Sequence changes in a minibinder against the glucose-specific EIIA component

The surface covered by the binder lay on the glucose-specific EIIA component of the bacterial phosphotransferase system (PTS). It consisted of several strands, the loops around them and short helical segments, and it presented a mixture of nonpolar, polar and charged side chains.

Target sequence: MKIPVFSPFSGMVIPIEEVPDPVFSAKMLGDGLAVKPEMGVAVAPVKGRITVLHSAGHAFAVQSDEAPLAVLVHIGLDTVKMKGEGFQIQAKVGDEVEPGQPIVRFDLQAIARAGHSVISPVILPDLPNDVHIEKSSSIRIALGSDVLMTAIFPE

The binder was a 72-residue protein with two helices joined by a loop.

Starting sequence: NPADAGLPPEERERRRRKRSIRRSFRRVQRRYQARSRIQRALGGGASEEFRRKMAPLLADLIMYRDQYMGLN

The two are predicted to dock like this:
């Protein structure tokens, strides 16, 4: 069974190991990729339901309707310290979403002016060892339409 | 913790807090993995009960990550 994870961002793809944050780069939250966004919107990566949306808007998670797979999206690094400044929440916990549906809009320049990286991890938390992740080899990715990763569950 | 010997008191406290947060994170992570494994063994997709039980675990993982990094 193959579950596509569409990119929540448009921008440059960054290997998770290169994220300048040891929690993400050591895969403590799980394997994944990051995107350095070039557009100030984060969209739903899978068809499913929003299960986590931080009140400051810098992190959310969508639980897939099709598999026991969650996608964690973290906008920038250490952006919790901005306390919601520069973020506009477009959805709420419990909403049913489709890939490409806007979840949070954010101000890239506000994040950079606050001294934070805009590199934004996209994580598949706690997948077992028998689930493979095929990662995009693209340098650039388009939100909502391009597949960032594919989770491959054993049959 | 012997690895903290000779550090200023504030740095020892900061390291102790980071270790405590990491332990809590790992405990929640294990619960998340165990629940996910059970759901896959039962078959089917993401039920409402599964989503309801997994959501607070994932929220806690995000919270503990934020707390851990806030101590740097």
């Amino acid at each position: 069974m193959k579950i596509p994870v569409f990119s929540p961002f448009s921008g440059m793809v960054i290997p998770i190991e290169e994220v300048p944050d040891p929690v993400f780069s050591a895969k403590m939250l799980g394997d994944g990729l990051a995107v350095k966004p070039e557009m100030g919107v984060a969209v739903a990566p899978v068809k499913g339901r929003i299960t986590v949306l931080h009140s400051a808007g810098h992190a959310f998670a969508v639980q897939s309707d099709e598999a026991p797979l969650a996608v964690l999206v973290h906008i920038g690094l250490d952006t919790v310290k901005m306390k919601g400044e520069g973020f506009q929440i477009q959805a709420k916990v419990g909403d049913e979403v489709e890939p490409g549906q806007p979840i949070v809009r954010f101000d890239l320049q506000a994040i950079a002016r606050a001294g934070h990286s805009v590199i934004s991890p996209v994580i598949l938390p706690d997948l077992p060892n028998d689930v493979h992740i095929e990662k995009s080899s693209s340098i650039r990715i388009a939100l909502g339409s391009d597949v960032l990763m594919t989770a491959i569950f054993p049959e | 913790n012997p690895a903290d010997a000779g550090l200023p008191p504030e740095e020892r406290e900061r390291r102790r807090r980071k270790r405590s947060i990491r332990r809590s994170f790992r405990r929640v992570q294990r619960r998340y993995q165990a629940r996910s494994r059970i759901q896959r063994a039962l078959g089917g997709g993401a039920s409402e009960e599964f989503r309801r039980k997994m959501a607070p675990l994932l929220a806690d993982l995000i919270m503990y990550r934020d707390q851990y990094m806030g101590l740097n």

All structures and binding effects described here were predicted by computation, and none should be taken as an experimental result. Each candidate was made from, and compared with, the best design up to that point, termed the parent sequence. Changes always refer to binder residues.

(1) The first candidate combined R26->K/D66->Y, in the first and second helices respectively. The starting design could not be placed reliably on the target, so neither original residue had assignable contacts. The modelled interface deteriorated. One change had kept a positive charge and the other had replaced an acid with an aromatic ring, but the candidate's position was also uncertain and offered no explanation.

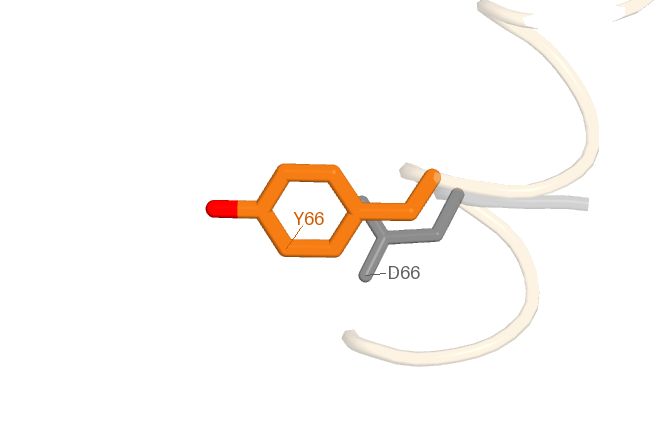
Close-up of D66->Y, with the old binder laid onto the new pose, the old side chain gray and the new one orange; target residues, blue in close-ups, were too distant to be drawn here. Throughout, dashed lines are the polar contacts of just the one model drawn; some don't hold up in repeat predictions, and the text doesn't count them.

(2) R65->P/D66->A removed adjacent charges, both without known partners, from the second helix. The result was a poorer modelled interface, again with no dependable placement. Proline lacks a backbone amide hydrogen and may have disturbed the helix, although its effect could not be separated from that of the alanine.

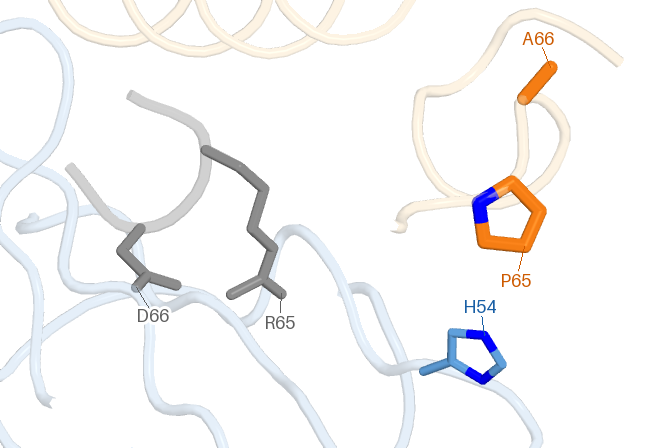
R65->P/D66->A with target H54, the old binder being laid onto the new pose.

(3) In F50->E/L58->F, two hydrophobic residues of the second helix, their contacts undetermined, became an acid and a larger aromatic residue. The modelled interface worsened. No trustworthy contacts emerged to show whether the added charge or the added bulk was responsible.

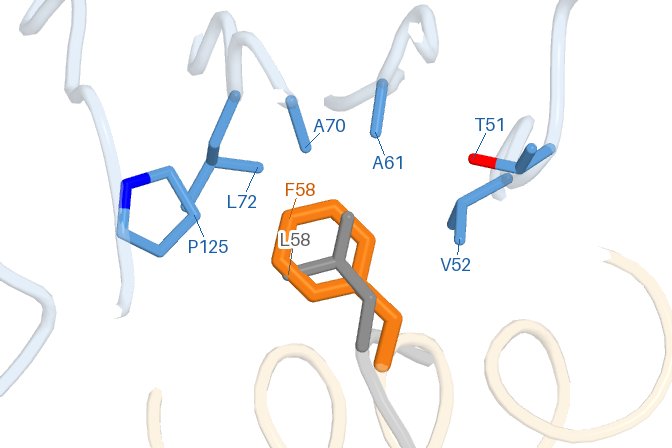
L58->F among target T51, V52, A61, A70, L72 and P125.

(4) Q29->R/Y32->A added a positive charge to the first helix and removed a ring about one turn away, at positions with no established partners. Deterioration of the modelled interface followed. The binding geometry stayed unresolved, so a loss of packing surface at position 32 was only a possible cause.

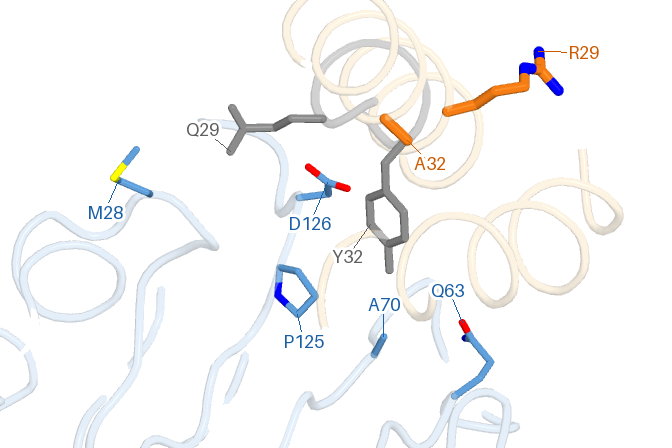
Q29->R/Y32->A with target M28, Q63, A70, P125 and D126.

(5) Q29->R/R65->S placed an arginine on the first helix and exchanged one on the second for a small polar residue. What the original side chains touched was unknown. This candidate had a worse modelled interface than the parent sequence, and its orientation was too uncertain to suggest why.

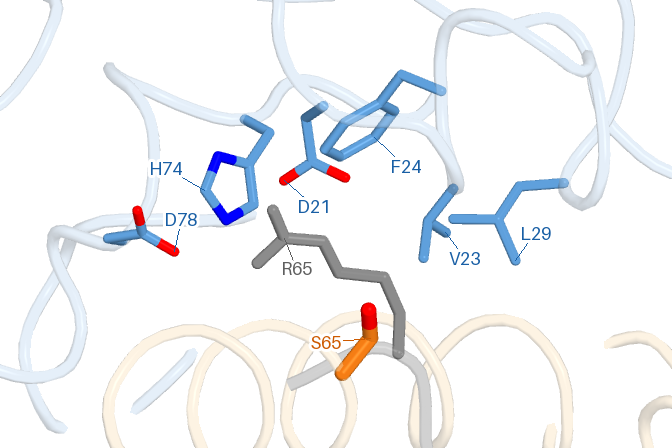
R65->S with target D21, V23, F24, L29, H74 and D78.

(6) Near the end of the second helix, where contacts were likewise undefined, Y68->F/M69->I removed a hydroxyl group and introduced a branched side chain. The modelled interface deteriorated. Both replacements were hydrophobic, but without a credible arrangement of the complex their fit could not be judged.

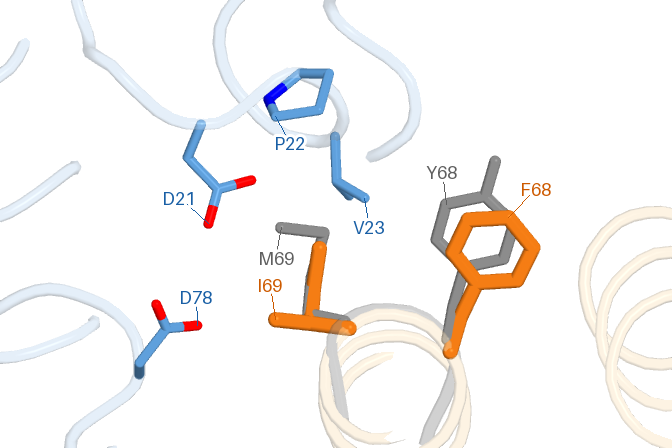
Y68->F/M69->I beside target D21, P22, V23 and D78.

(7) A59->V/M69->Q enlarged one residue of the second helix and made another polar; neither had an identified partner. Here the modelled interface declined, and placement remained doubtful. Valine's lower helix propensity or the loss of methionine could have contributed.

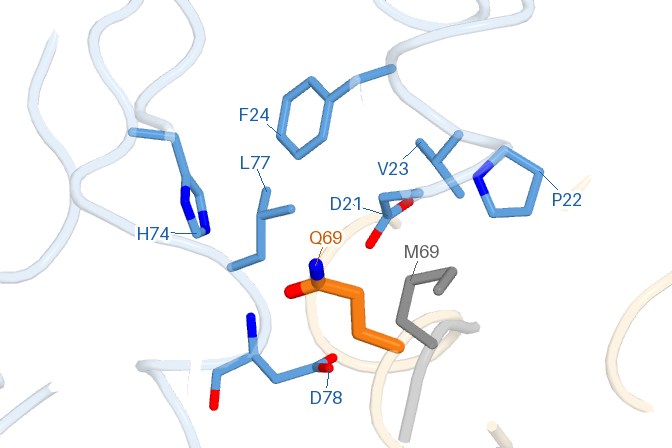
M69->Q with target D21, P22, V23, F24, H74, L77 and D78.

(8) R40->F/M69->V put an aromatic ring in the first helix and a short branched residue in the second, replacing side chains of unknown environment. The pair worsened the modelled interface. There were no reliable new contacts from which to infer a cause.

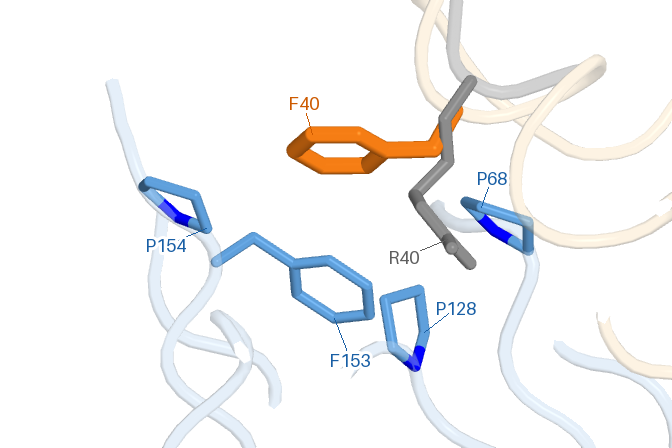
R40->F near target P68, P128, F153 and P154.

(9) At the same two positions, R40->E/M69->R reversed one charge and introduced another. The modelled interface again deteriorated, with no settled geometry. Isoleucine, glutamine, valine and arginine at position 69 had now all accompanied poorer results, suggesting a preference for methionine, although each had been paired with another change.

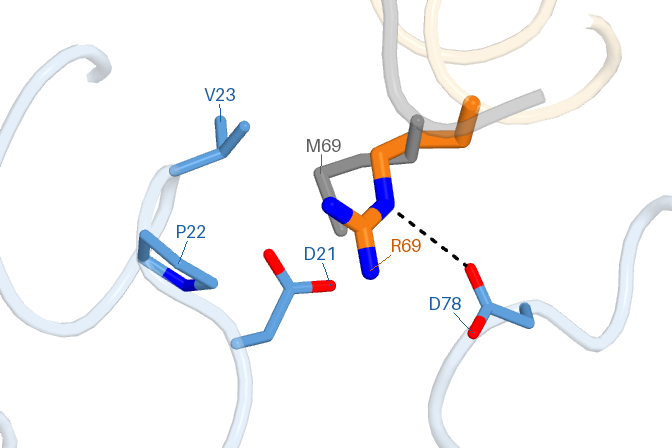
M69->R beside target D21, P22, V23 and D78.

(10) Y32->W/A59->F added aromatic bulk to both helices, at sites whose contacts were unassigned. The modelled interface fell below that of the starting design, which remained the parent sequence. Crowding was conceivable, but the placement was too tentative to show it.

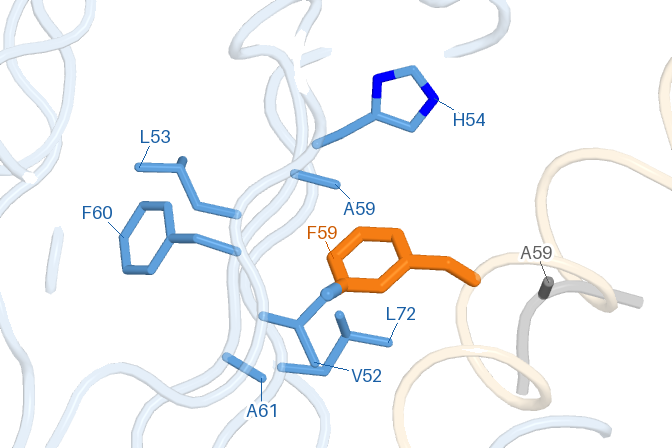
A59->F with target V52, H54, A59, F60 and L72, the old binder being laid onto the new pose.

(11) A46->P/F50->Y altered the connecting loop and the early part of the second helix, where neither old residue had defined contacts. The modelled interface improved, and this candidate became the parent sequence. The binder could now be placed with confidence: P46 rested against target D65, E66 and A67, and Y50 against target Q63 and P68. Proline may have stiffened the loop, while tyrosine may have suited a partly polar patch, but their contributions were not isolated.

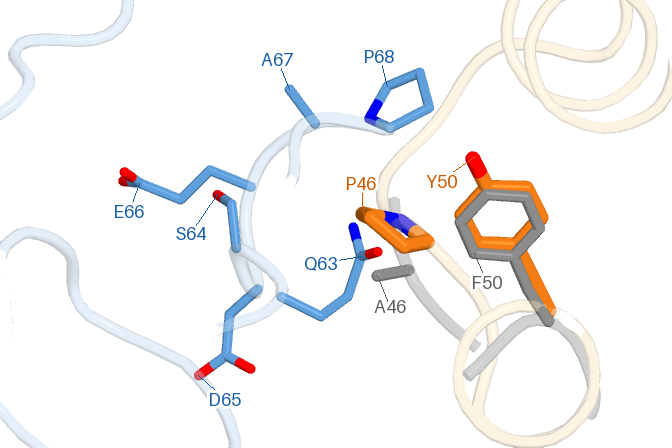
A46->P/F50->Y with the target segment from Q63 to P68.

(12) Q29->R/Y32->L replaced a glutamine that hydrogen-bonded to the backbone of target M28 and a tyrosine that lay against target P125 and D126. The modelled interface improved greatly, and both changes were carried forward. R29 contacted target L29 and G30 and hydrogen-bonded to the backbone of P125, while L32 kept the tyrosine's partners. Along the first helix, binder R22 reached target M28, F25 met target V23, and Q33 bonded to the backbone of target L127. The second helix lost a salt bridge from R51 to target E96, packing of L58 against target P125, and a hydrogen bond from D66 to target H58. Leucine may have let the first helix settle closer while retaining nonpolar contact. Q29->R had also appeared in candidates 4 and 5, so any benefit from it probably depended on context.

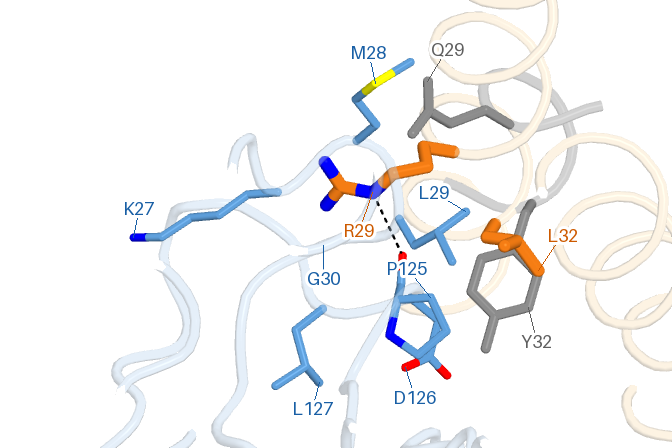
Q29->R/Y32->L with target K27 to G30 and P125 to L127.

(13) Q39->M/R65->A affected both helices. Q39 had touched target P68, while R65 had formed salt bridges with target D21 and D78 and lain against V23, F24 and L29. The modelled interface improved, giving a new parent sequence. M39 stayed against target P68, and A65 touched only target L29. Elsewhere, binder I62 gained target V52 and F60, R51 gained target T51, and M69 lost target P22. Removing the long arginine may have allowed packing against the strands that outweighed the salt bridges. However, methionine might also have contributed, and proline and serine at position 65 had accompanied deterioration in the starting background.

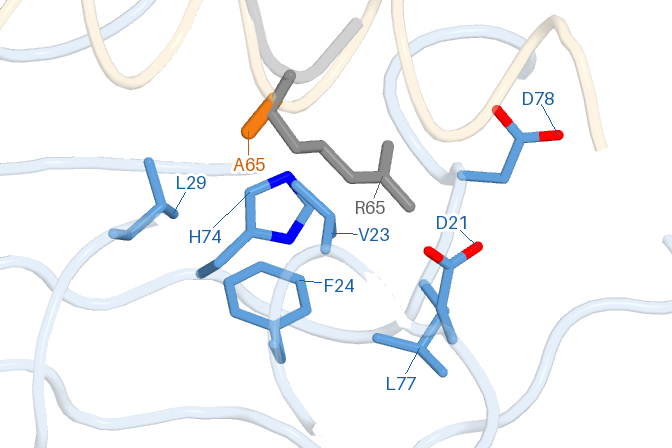
R65->A with target D21, V23, F24, L29, H74, L77 and D78.

(14) In R40->L/M54->Q, the old arginine had formed a salt bridge with target D130 and contacted F153 and P154, and the methionine had touched target D126. The modelled interface was essentially unchanged, and the parent sequence was retained. L40 lay against target P68 and F153, whereas Q54 only grazed target Q63 and D126. Binder Q33 gained a hydrogen bond to target N129, and R51 lost target T51. The salt bridge appeared dispensable, although opposing effects could have cancelled.

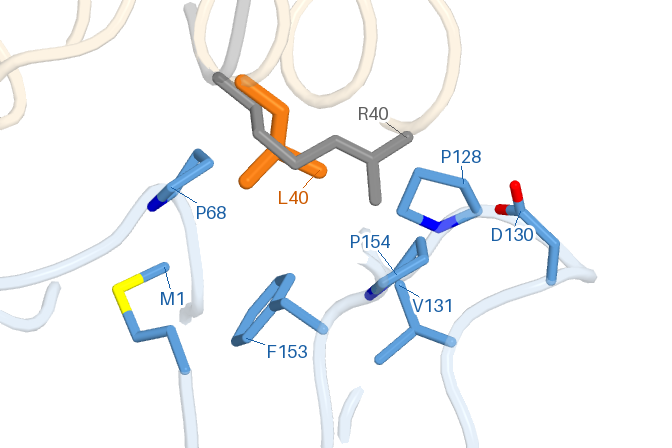
R40->L with target P68, P128, D130, F153 and P154.

(15) L32->V/A65->V introduced valine where leucine had touched target D126 and alanine had touched target L29. The modelled interface deteriorated, and neither change was kept. V32 still met target D126, and V65 added target V23 and F24. Binder R40, P46 and R51 gained contacts with target P68, D65 and Q63 respectively, but binder R29 lost its packing against target G30, as did Q33 against target L127 and P128. Valine branches close to the backbone and is less favorable in helices, so either change might have loosened the seating of the first helix.

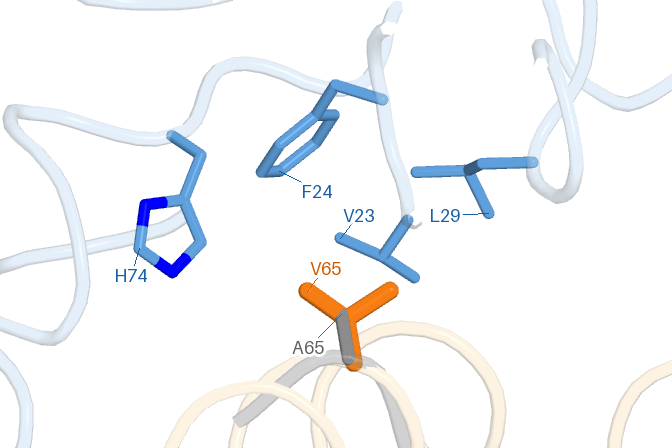
A65->V with target V23, F24, L29 and H74.

(16) R29->I/R40->A removed two arginines from the first helix. R29 had hydrogen-bonded to the backbone of target L29 and P125 and touched G30, while R40 had engaged target D130, F153 and P154. The modelled interface held about level, and the parent sequence stood. I29 made nonpolar contact with target L29 and P125, A40 scarcely reached target P68 and F153, and binder R51 lost target T51. Packing at position 29 apparently could substitute for the hydrogen bonds, and position 40 again seemed tolerant.

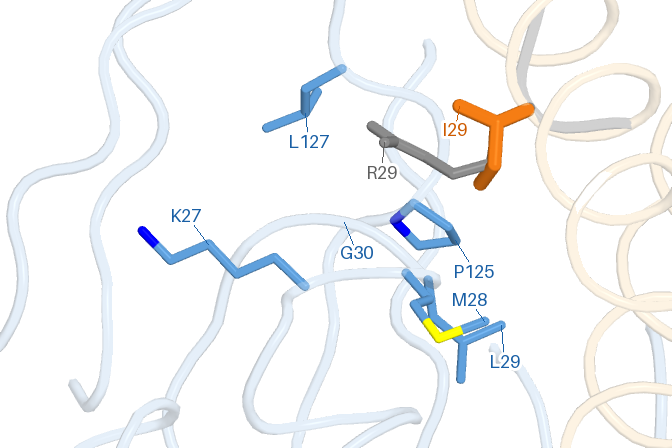
R29->I with target K27, M28, L29, G30, P125 and L127.

The best design overall was candidate 13, carrying Q29->R/Y32->L/Q39->M/A46->P/F50->Y/R65->A. Its interface was predicted with confidence and was far better than that modelled for the starting design.

Final sequence: NPADAGLPPEERERRRRKRSIRRSFRRVRRRLQARSRIMRALGGGPSEEYRRKMAPLLADLIMYADQYMGLN

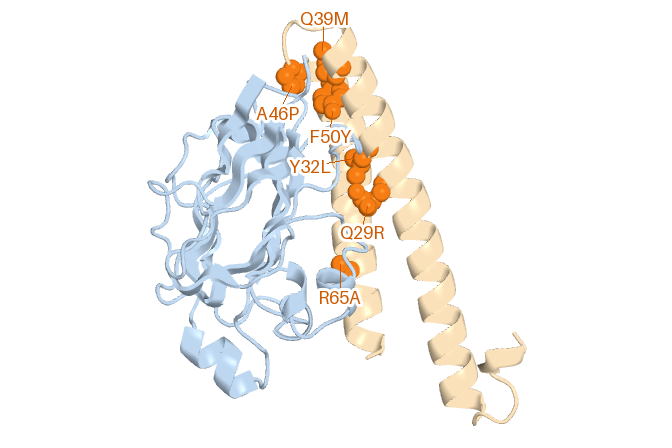
The whole final complex, with the target pale blue, the binder pale orange and the side chains that differ from the start as orange spheres.

Taken together, the predictions favored two helices presenting a largely nonpolar face with polar contacts around it. On the first helix, F25 covered target V23, M28 and L29, L32 met target D126, and Q33 and S36 hydrogen-bonded to the target backbone. On the second, L58, L61 and I62 covered the strands around target V52, A61 and L72, D66 bonded to target H58 and H74, and M69 lay among target V23, F24 and L77. Several of these roles rested on the modelled structure alone.

Among the positions varied, always in pairs, the predictions favored leucine at 32, alanine at 65 alongside methionine at 39, proline at 46 with tyrosine at 50, and retention of methionine at 69. Position 29 accepted arginine or isoleucine, and position 40 did not appear to need a charge. The predictions argued against combinations that placed very small or very large residues at 32, put valine at 32 and 65, enlarged 58 or 59, introduced an acid at 50 or proline at 65, or replaced binder D66 or M69.